The target is a thioredoxin-like protein from Opisthokonta.

Target sequence: MSYMLPHLHNGWQVDQAILSEEDRVLVIRFGHDWDPTCMKMDEVLYSIAEKVKNFTVIYLVDITEVPDFNKMYELYDPCTVMLFFRNKHIMIDLGTGNNNKINWPMEDKQEMIDVVETVYRGARKGRGLVVSPKDYSTKYRY

Starting binder sequence: SREEIERLEALLREAERLLRKIERRLERARREGDRSSERSYAEKVARLRMYAAMFEEMLRRARQ

Co-folded model of the target and the binder:
């Protein structure tokens, strides 16, 4: 439920959120609350928020309201989820060929939890790239 | 208004706090030769300086 998750409303707030969190993974969904793909993603993100709160913070960003990052992060998909740790964008190899973002609705709650946990464990060790526990290449291209 | 001034002062303090933190990380990345982190932190320092300058100007106008 998009309206149940916290939103960031300008570039300062996005940068502040990314730079302030020292011990948790920052998950940002870029898109629109009204977009069907975002709606599916936000339902999963909302459903896991309490379970992962000890190592994860989740924010939503409207890419029209906050256009500051659109070119930099190539936010041209209807829904983009990116993960950050201590000011670093953490890449994740999902087998899709795009390690920079999740741009499809990951509808399984446990799969999303596993991704966030994997990012958390790898990023805490200083890794900028982690490997997803599940390979999505057979589902989303190949 | 006084509420606006207090809000802007809090924003400026936070921007300056983050700037000091990220400047230290940038310095460390430079000493360690970590070019990827250096580029990332330098970009954030530039944006934080822009935010701080913006809050300072807004404060000057609010206090007039």
């Amino acid at each position: 439920m998009s309206y149940m998750l916290p939103h960031l409303h300008n570039g300062w707030q996005v940068d502040q959120a990314i730079l302030s969190e020292e011990d948790r993974v920052l998950v940002i969904r870029f898109g629109h609350d009204w977009d069907p793909t975002c709606m599916k993603m936000d339902e999963v993100l909302y459903s896991i928020a309490e379970k992962v709160k000890n190592f994860t913070v989740i924010y939503l960003v409207d890419i029209t309201e906050v256009p500051d990052f659109n070119k930099m992060y190539e936010l041209y998909d209807p829904c983009t989820v990116m993960l950050f740790f201590r000011n670093k964008h953490i890449m994740i190899d999902l087998g899709t060929g795009n390690n920079n973002k999740i741009n499809w609705p990951m509808e399984d709650k446990q799969e999303m939890i596993d991704v966030v946990e994997t990012v958390y464990r790898g990023a805490r060790k200083g890794r900028g790239l982690v490997v997803s526990p599940k390979d999505y290449s057979t589902k989303y291209r190949y | 208004s006084r509420e606006e001034i207090e809000r802007l002062e809090a924003l400026l303090r936070e921007a300056e706090r983050l700037l000091r933190k990220i400047e230290r990380r940038l310095e460390r990345a430079r000493r360690e030769g970590d070019r990827s982190s250096e580029r990332s932190y330098a970009e954030k320092v530039a944006r934080l300086r822009m935010y701080a300058a913006m809050f300072e100007e807004m404060l000057r106008r609010a206090r007039q």

All structures and binding effects described here come from prediction rather than measurement.

## Mutant 1

L11N alters a leucine on the binder's first helix that packs against target W12. Given this change, the mutant is expected to bind about as well as the starting design, which remains the template for further changes. Asparagine still lies against W12, and binder E14 gains a hydrogen bond to target S20, so this position does not appear to need a hydrophobic side chain.

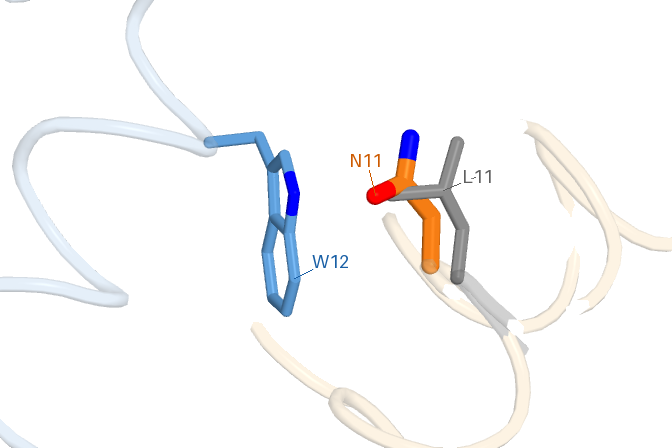
L11N beside target W12, with the old side chain in gray, the new one in orange and the target's residues in blue. These views use one predicted model apiece and draw its polar contacts as dashes; the text goes by what most predictions agree on, which may be fewer bonds.

## Mutant 2

Consider E14D+S37D+K44W. On the first helix, E14 packs against target W12. On the second, S37 grazes target K88, while K44 forms a salt bridge with target D15 and rests against L19 and N87. Predicted affinity rises, and this mutant becomes the template.

W44 gives up the salt bridge but spreads over target D15, I18 and L19, and D37 pairs with K88. Binder R25 gains a hydrogen bond to target N87, while D14 and L11 make little contact. Covering hydrophobic surface and adding a charge pair could both help, but their contributions cannot be separated.

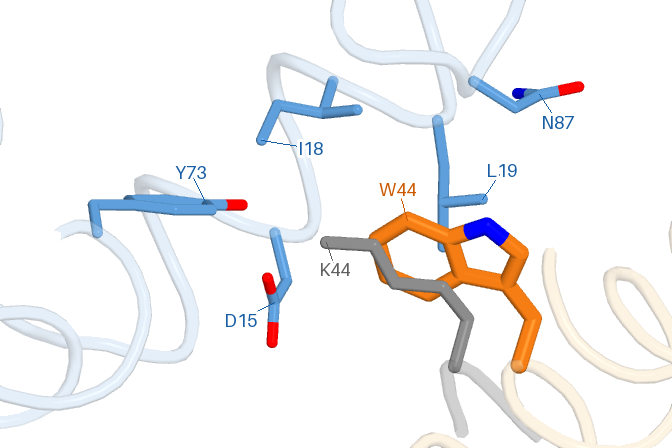
K44W with target D15, I18, L19, Y73 and N87.

## Mutant 3

In I22L+Y51W, the original I22 on the first helix contacts target L19. Y51 on the second packs against target G11, W12 and D15, and hydrogen-bonds to D15 and the G11 backbone. The modelled hold is neither tighter nor looser, so the template stays. L22 still meets L19, and W51 keeps its packing on G11 and W12 and the bond to D15, although binder R25 loses its bond to target N87. Both replacements preserve the character of the side chain, which may explain the tolerance.

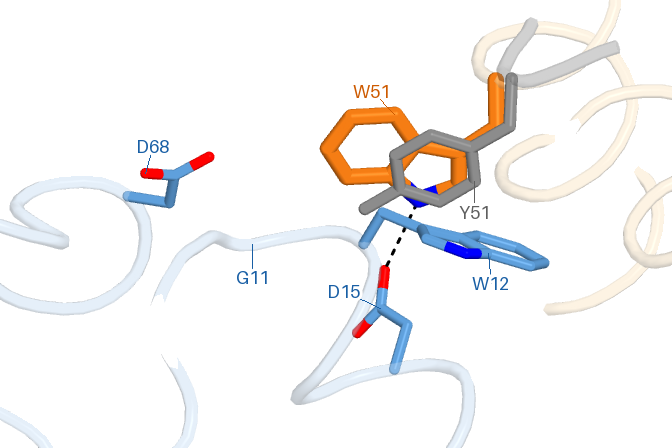
Y51W with target G11, W12, D15 and D68.

## Mutant 4

Y51W alone tests the tyrosine's contacts with target G11, W12 and D15. The change leaves predicted binding about where it was and is not kept. Tryptophan again loses the G11 backbone bond and the packing on D15, but its indole still offers a flat face and a hydrogen-bond donor, which seem sufficient.

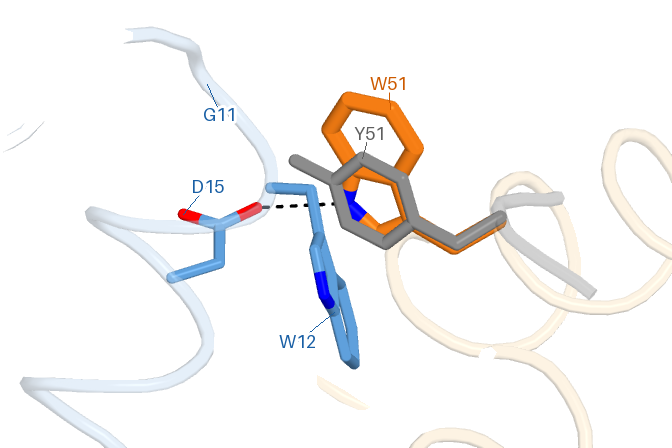
Y51W with target G11, W12 and D15.

## Mutant 5

Y51R puts a flexible, positive side chain in place of that same ring against target G11, W12 and D15. Computed binding is greatly diminished. Yet arginine keeps the G11 backbone bond, packs on G11 and W12, and forms salt bridges with target D15 and D68, while binder R47 reaches target F69. These contacts do not explain the loss. Since tyrosine and tryptophan both work, the site probably favors a broad aromatic ring over added charge pairs.

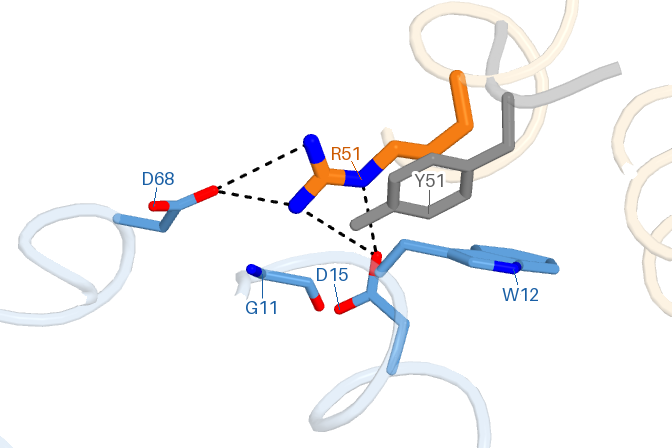
Y51R with target G11, W12, D15 and D68.

## Mutant 6

R47E+Y51L changes two second-helix residues that meet target D15: R47 through a salt bridge, and Y51 through packing and a hydrogen bond. The mutant is expected to fall far short of the template. It has no reliable docked structure, so any explanation is tentative. Glutamate could repel D15, and leucine lacks both the ring and its hydrogen-bond donor.

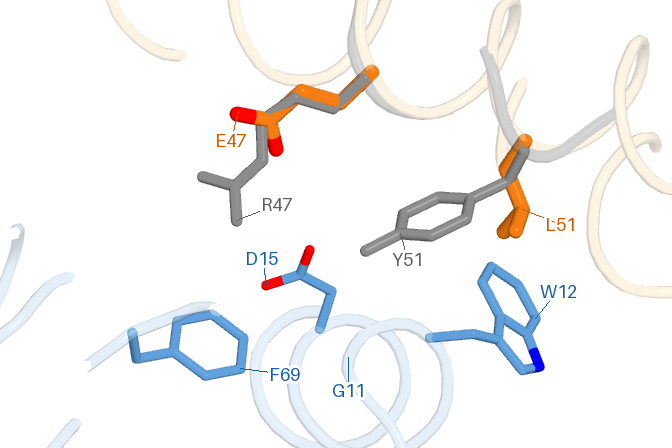
R47E+Y51L laid onto the template's pose, with target G11, W12, D15 and F69.

## Mutant 7

Consider F55Y, which adds a hydroxyl to a second-helix ring that packs against target W12. Predicted affinity drops sharply. The tyrosine still packs on W12, so the contacts offer no explanation. One possibility is that the hydroxyl sheds water without finding a bonding partner.

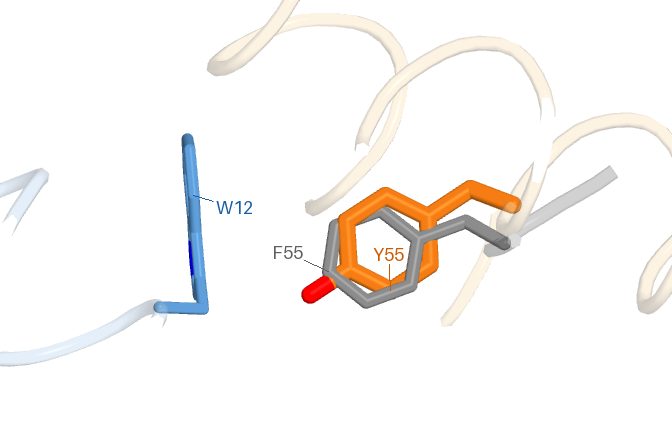
F55Y beside target W12.

## Mutant 8

L11N returns, now on a template where the leucine only brushes target W12. The modelled hold is tighter, and the change is carried forward. N11 hydrogen-bonds to W12 and binder D14 to target Q16, although binder L18 loses its packing on W12. A polar group may be more useful than a poorly packed leucine. The same change was neutral in mutant 1, so its value appears to depend on the surrounding sequence.

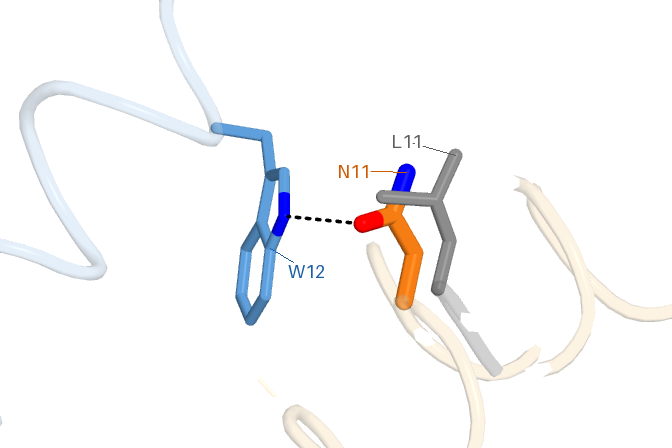
L11N beside target W12.

## Mutant 9

R25K+D37E keeps the charges of two binder residues that form salt bridges, R25 with target E22 and D37 with target K88. The pair pushes predicted binding upward and joins the template. Both bridges survive, K25 hydrogen-bonds to target N87, and binder Y41 settles against N87. The new shapes may fit these target loops better, though neither change is tested alone.

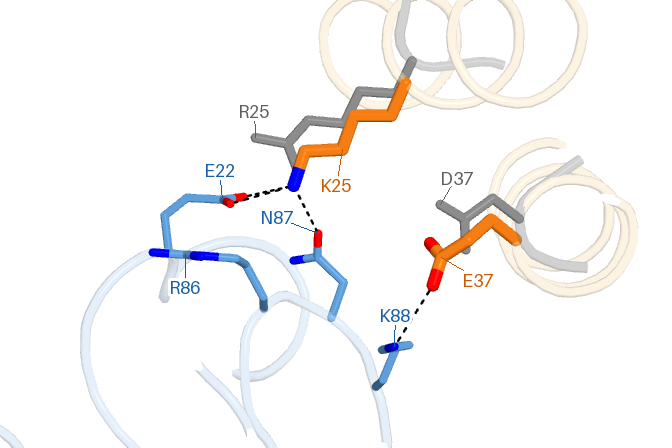
R25K+D37E with target E22, R86, N87 and K88.

## Mutant 10

N11Y+Y51H+F55Y alters three residues around target W12. In this template's model N11 touches it only lightly, F55 packs against it, and Y51 packs against it while bonding to target G11 and D15. Computed binding is severely diminished, and no dependable pose emerges. F55Y was damaging alone and could account for this, so little can be concluded about the other two changes.

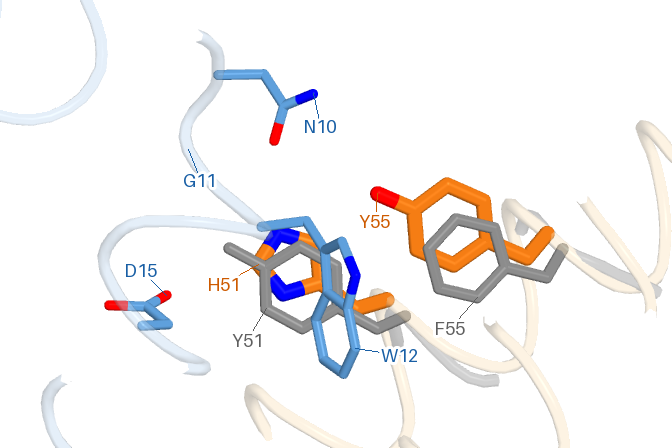
Y51H and F55Y laid onto the template's pose, with target N10, G11, W12 and D15.

## Mutant 11

N11F+E16R+I22L lies entirely on the first helix, where N11 skims target W12, E16 has no consistent target contact, and I22 packs on target L19. This mutant is expected to bind far less well than the template.

F11 and binder L48 now pack on W12, and binder W44 on target N87, but L22 hardly reaches L19 and R16 finds no partner. Binder K21 loses its bond to the L19 backbone, and K25 and Y41 lose their contacts with N87. The bulkier F11 may shift the helix, though the other changes could also be responsible.

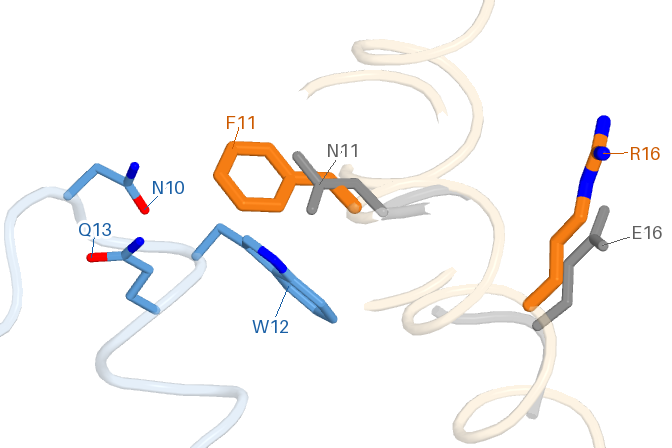
N11F and E16R with target N10, W12 and Q13.

## Mutant 12

Consider K21R+R47V. On the first helix, K21 hydrogen-bonds to the backbone of target L19 and pairs with target E22, while R47 pairs with target D15. Predicted affinity is essentially unchanged, and the template stays. R21 keeps both interactions and also packs on E22, whereas V47 scarcely touches D15. Either the R47 bridge is dispensable or R21 compensates for its loss.

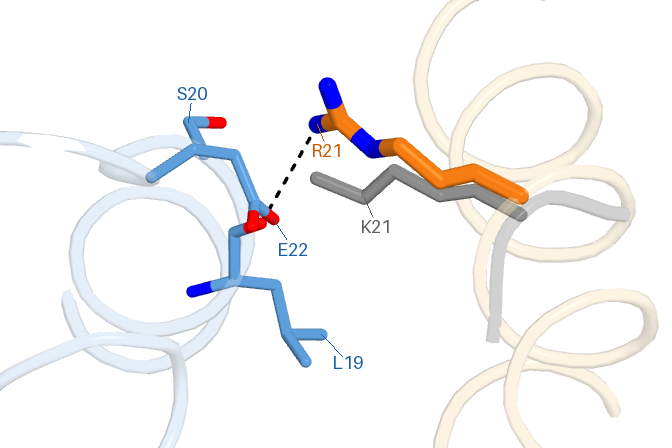
K21R with target L19, S20 and E22.

## Mutant 13

K25H+Y41E+F55L replaces the lysine that bonds to target E22 and N87, the tyrosine against N87, and the phenylalanine against target W12. The predicted hold is much looser, and the binder cannot be placed with confidence. Losing a dependable positive charge and two aromatic rings plausibly weakens both ends of the interface, but no single change can be blamed.

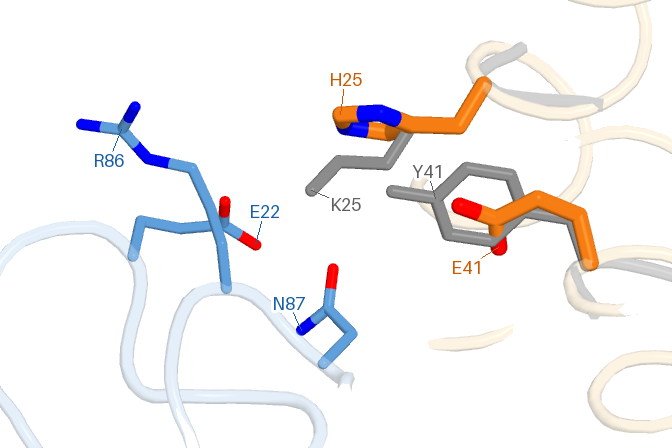
K25H and Y41E laid onto the template's pose, with target E22, R86 and N87.

## Mutant 14

K21I+L48V replaces the lysine that bonds to target L19 and E22 and shortens a second-helix leucine that packs on L19. Predicted binding barely moves, and neither change is kept. I21 makes no lasting contact, V48 only grazes L19, and binder I22 loses its packing there, while binder Y41 gains a hydrogen bond to target N87. The lost contacts may matter little while W44 is available to cover L19.

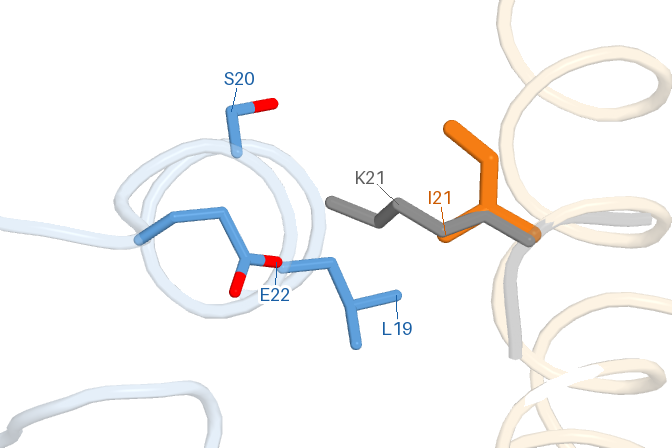
K21I with target L19, S20 and E22.

## Mutant 15

Y41T removes the second-helix ring that lies against target N87. Computed binding is diminished. Threonine makes no stable contact, and binder K25 loses its hydrogen bond to N87, although W44 now packs there. The tyrosine probably supplies the reach needed to meet this loop and may help position it for K25.

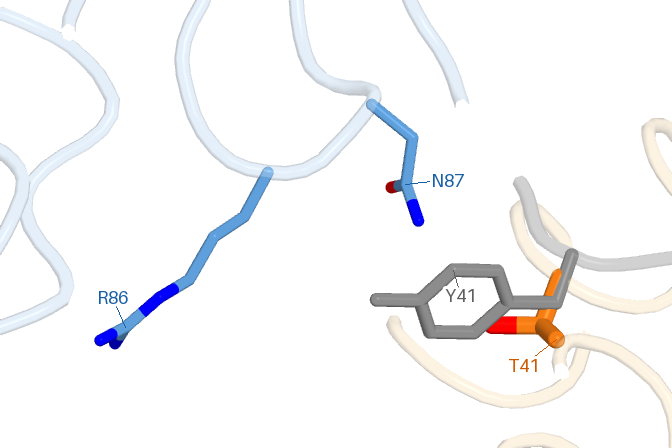
Y41T with target R86 and N87.

## Mutant 16

K25A+E37W+R47I replaces three salt-bridging binder residues, which pair with target E22, K88 and D15 respectively. The mutant is expected to fall well below the template in binding. A25 loses contact, including the bond to target N87, and I47 only brushes D15. W37 packs on K88 and binder W44 on N87, apparently without making up the difference. Because mutant 12 tolerated valine at 47, positions 25 and 37 are the likelier causes.

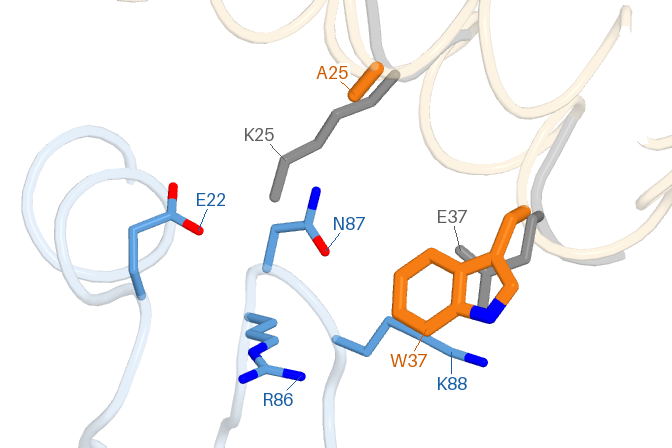
E37W and K25A with target E22, R86, N87 and K88.

## Mutant 17

Consider K21N, which shortens and neutralizes the side chain bonded to target E22 and the L19 backbone. Predicted affinity is neither raised nor lowered, and the template stays. N21 retains only slight contact with E22. As mutant 14 also suggested, K21 seems to add little, perhaps because binder K25 already pairs with E22.

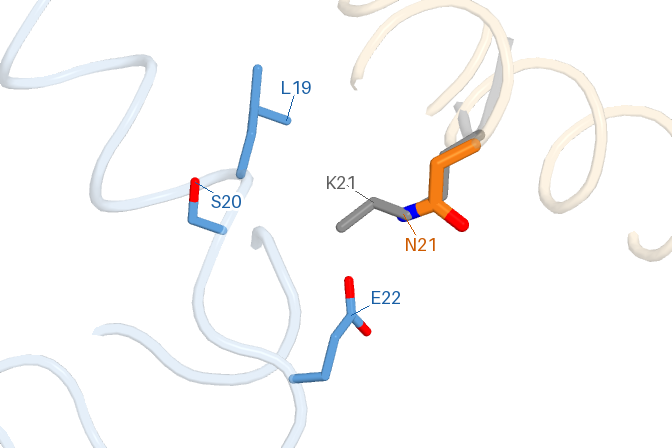
K21N with target L19, S20 and E22.

## What the target favors

The best design is mutant 9, which differs from the start by L11N+E14D+R25K+S37E+K44W. It has a confidently modelled interface and is predicted to bind far better than the starting binder.

Final sequence: SREEIERLEANLRDAERLLRKIERKLERARREGDRSEERSYAEWVARLRMYAAMFEEMLRRARQ

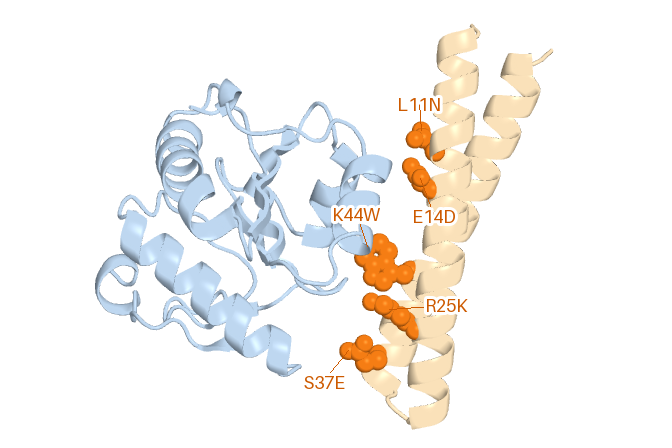
The final complex, with the target in pale blue, the binder in pale orange and the side chains that differ from the start as orange spheres.

The predictions favor aromatic side chains along the binder's second helix. Position 51 needs a large ring, tyrosine or tryptophan, that packs on target W12 and hydrogen-bonds to target D15. Position 55 favors phenylalanine against W12, and position 41 favors tyrosine against target N87. Tryptophan at 44 covers target D15, I18 and L19, although its benefit was never isolated.

At the target's loops, the predictions favor complementary charges: binder K25 for target E22 and N87, and binder E37 for target K88. This evidence comes from combined changes. On the first helix, the small polar N11 suits the edge of target W12 in the improved design. Binder position 21 is permissive, and smaller hydrophobic residues at 47 and 48 are tolerated in the combinations tried.

The clearest changes to avoid are Y51R, F55Y and Y41T, each of which lowers predicted binding on its own. The combined mutants also argue against an acid facing target D15, a bulky ring at binder position 11, and stripping the charges from positions 25 and 37.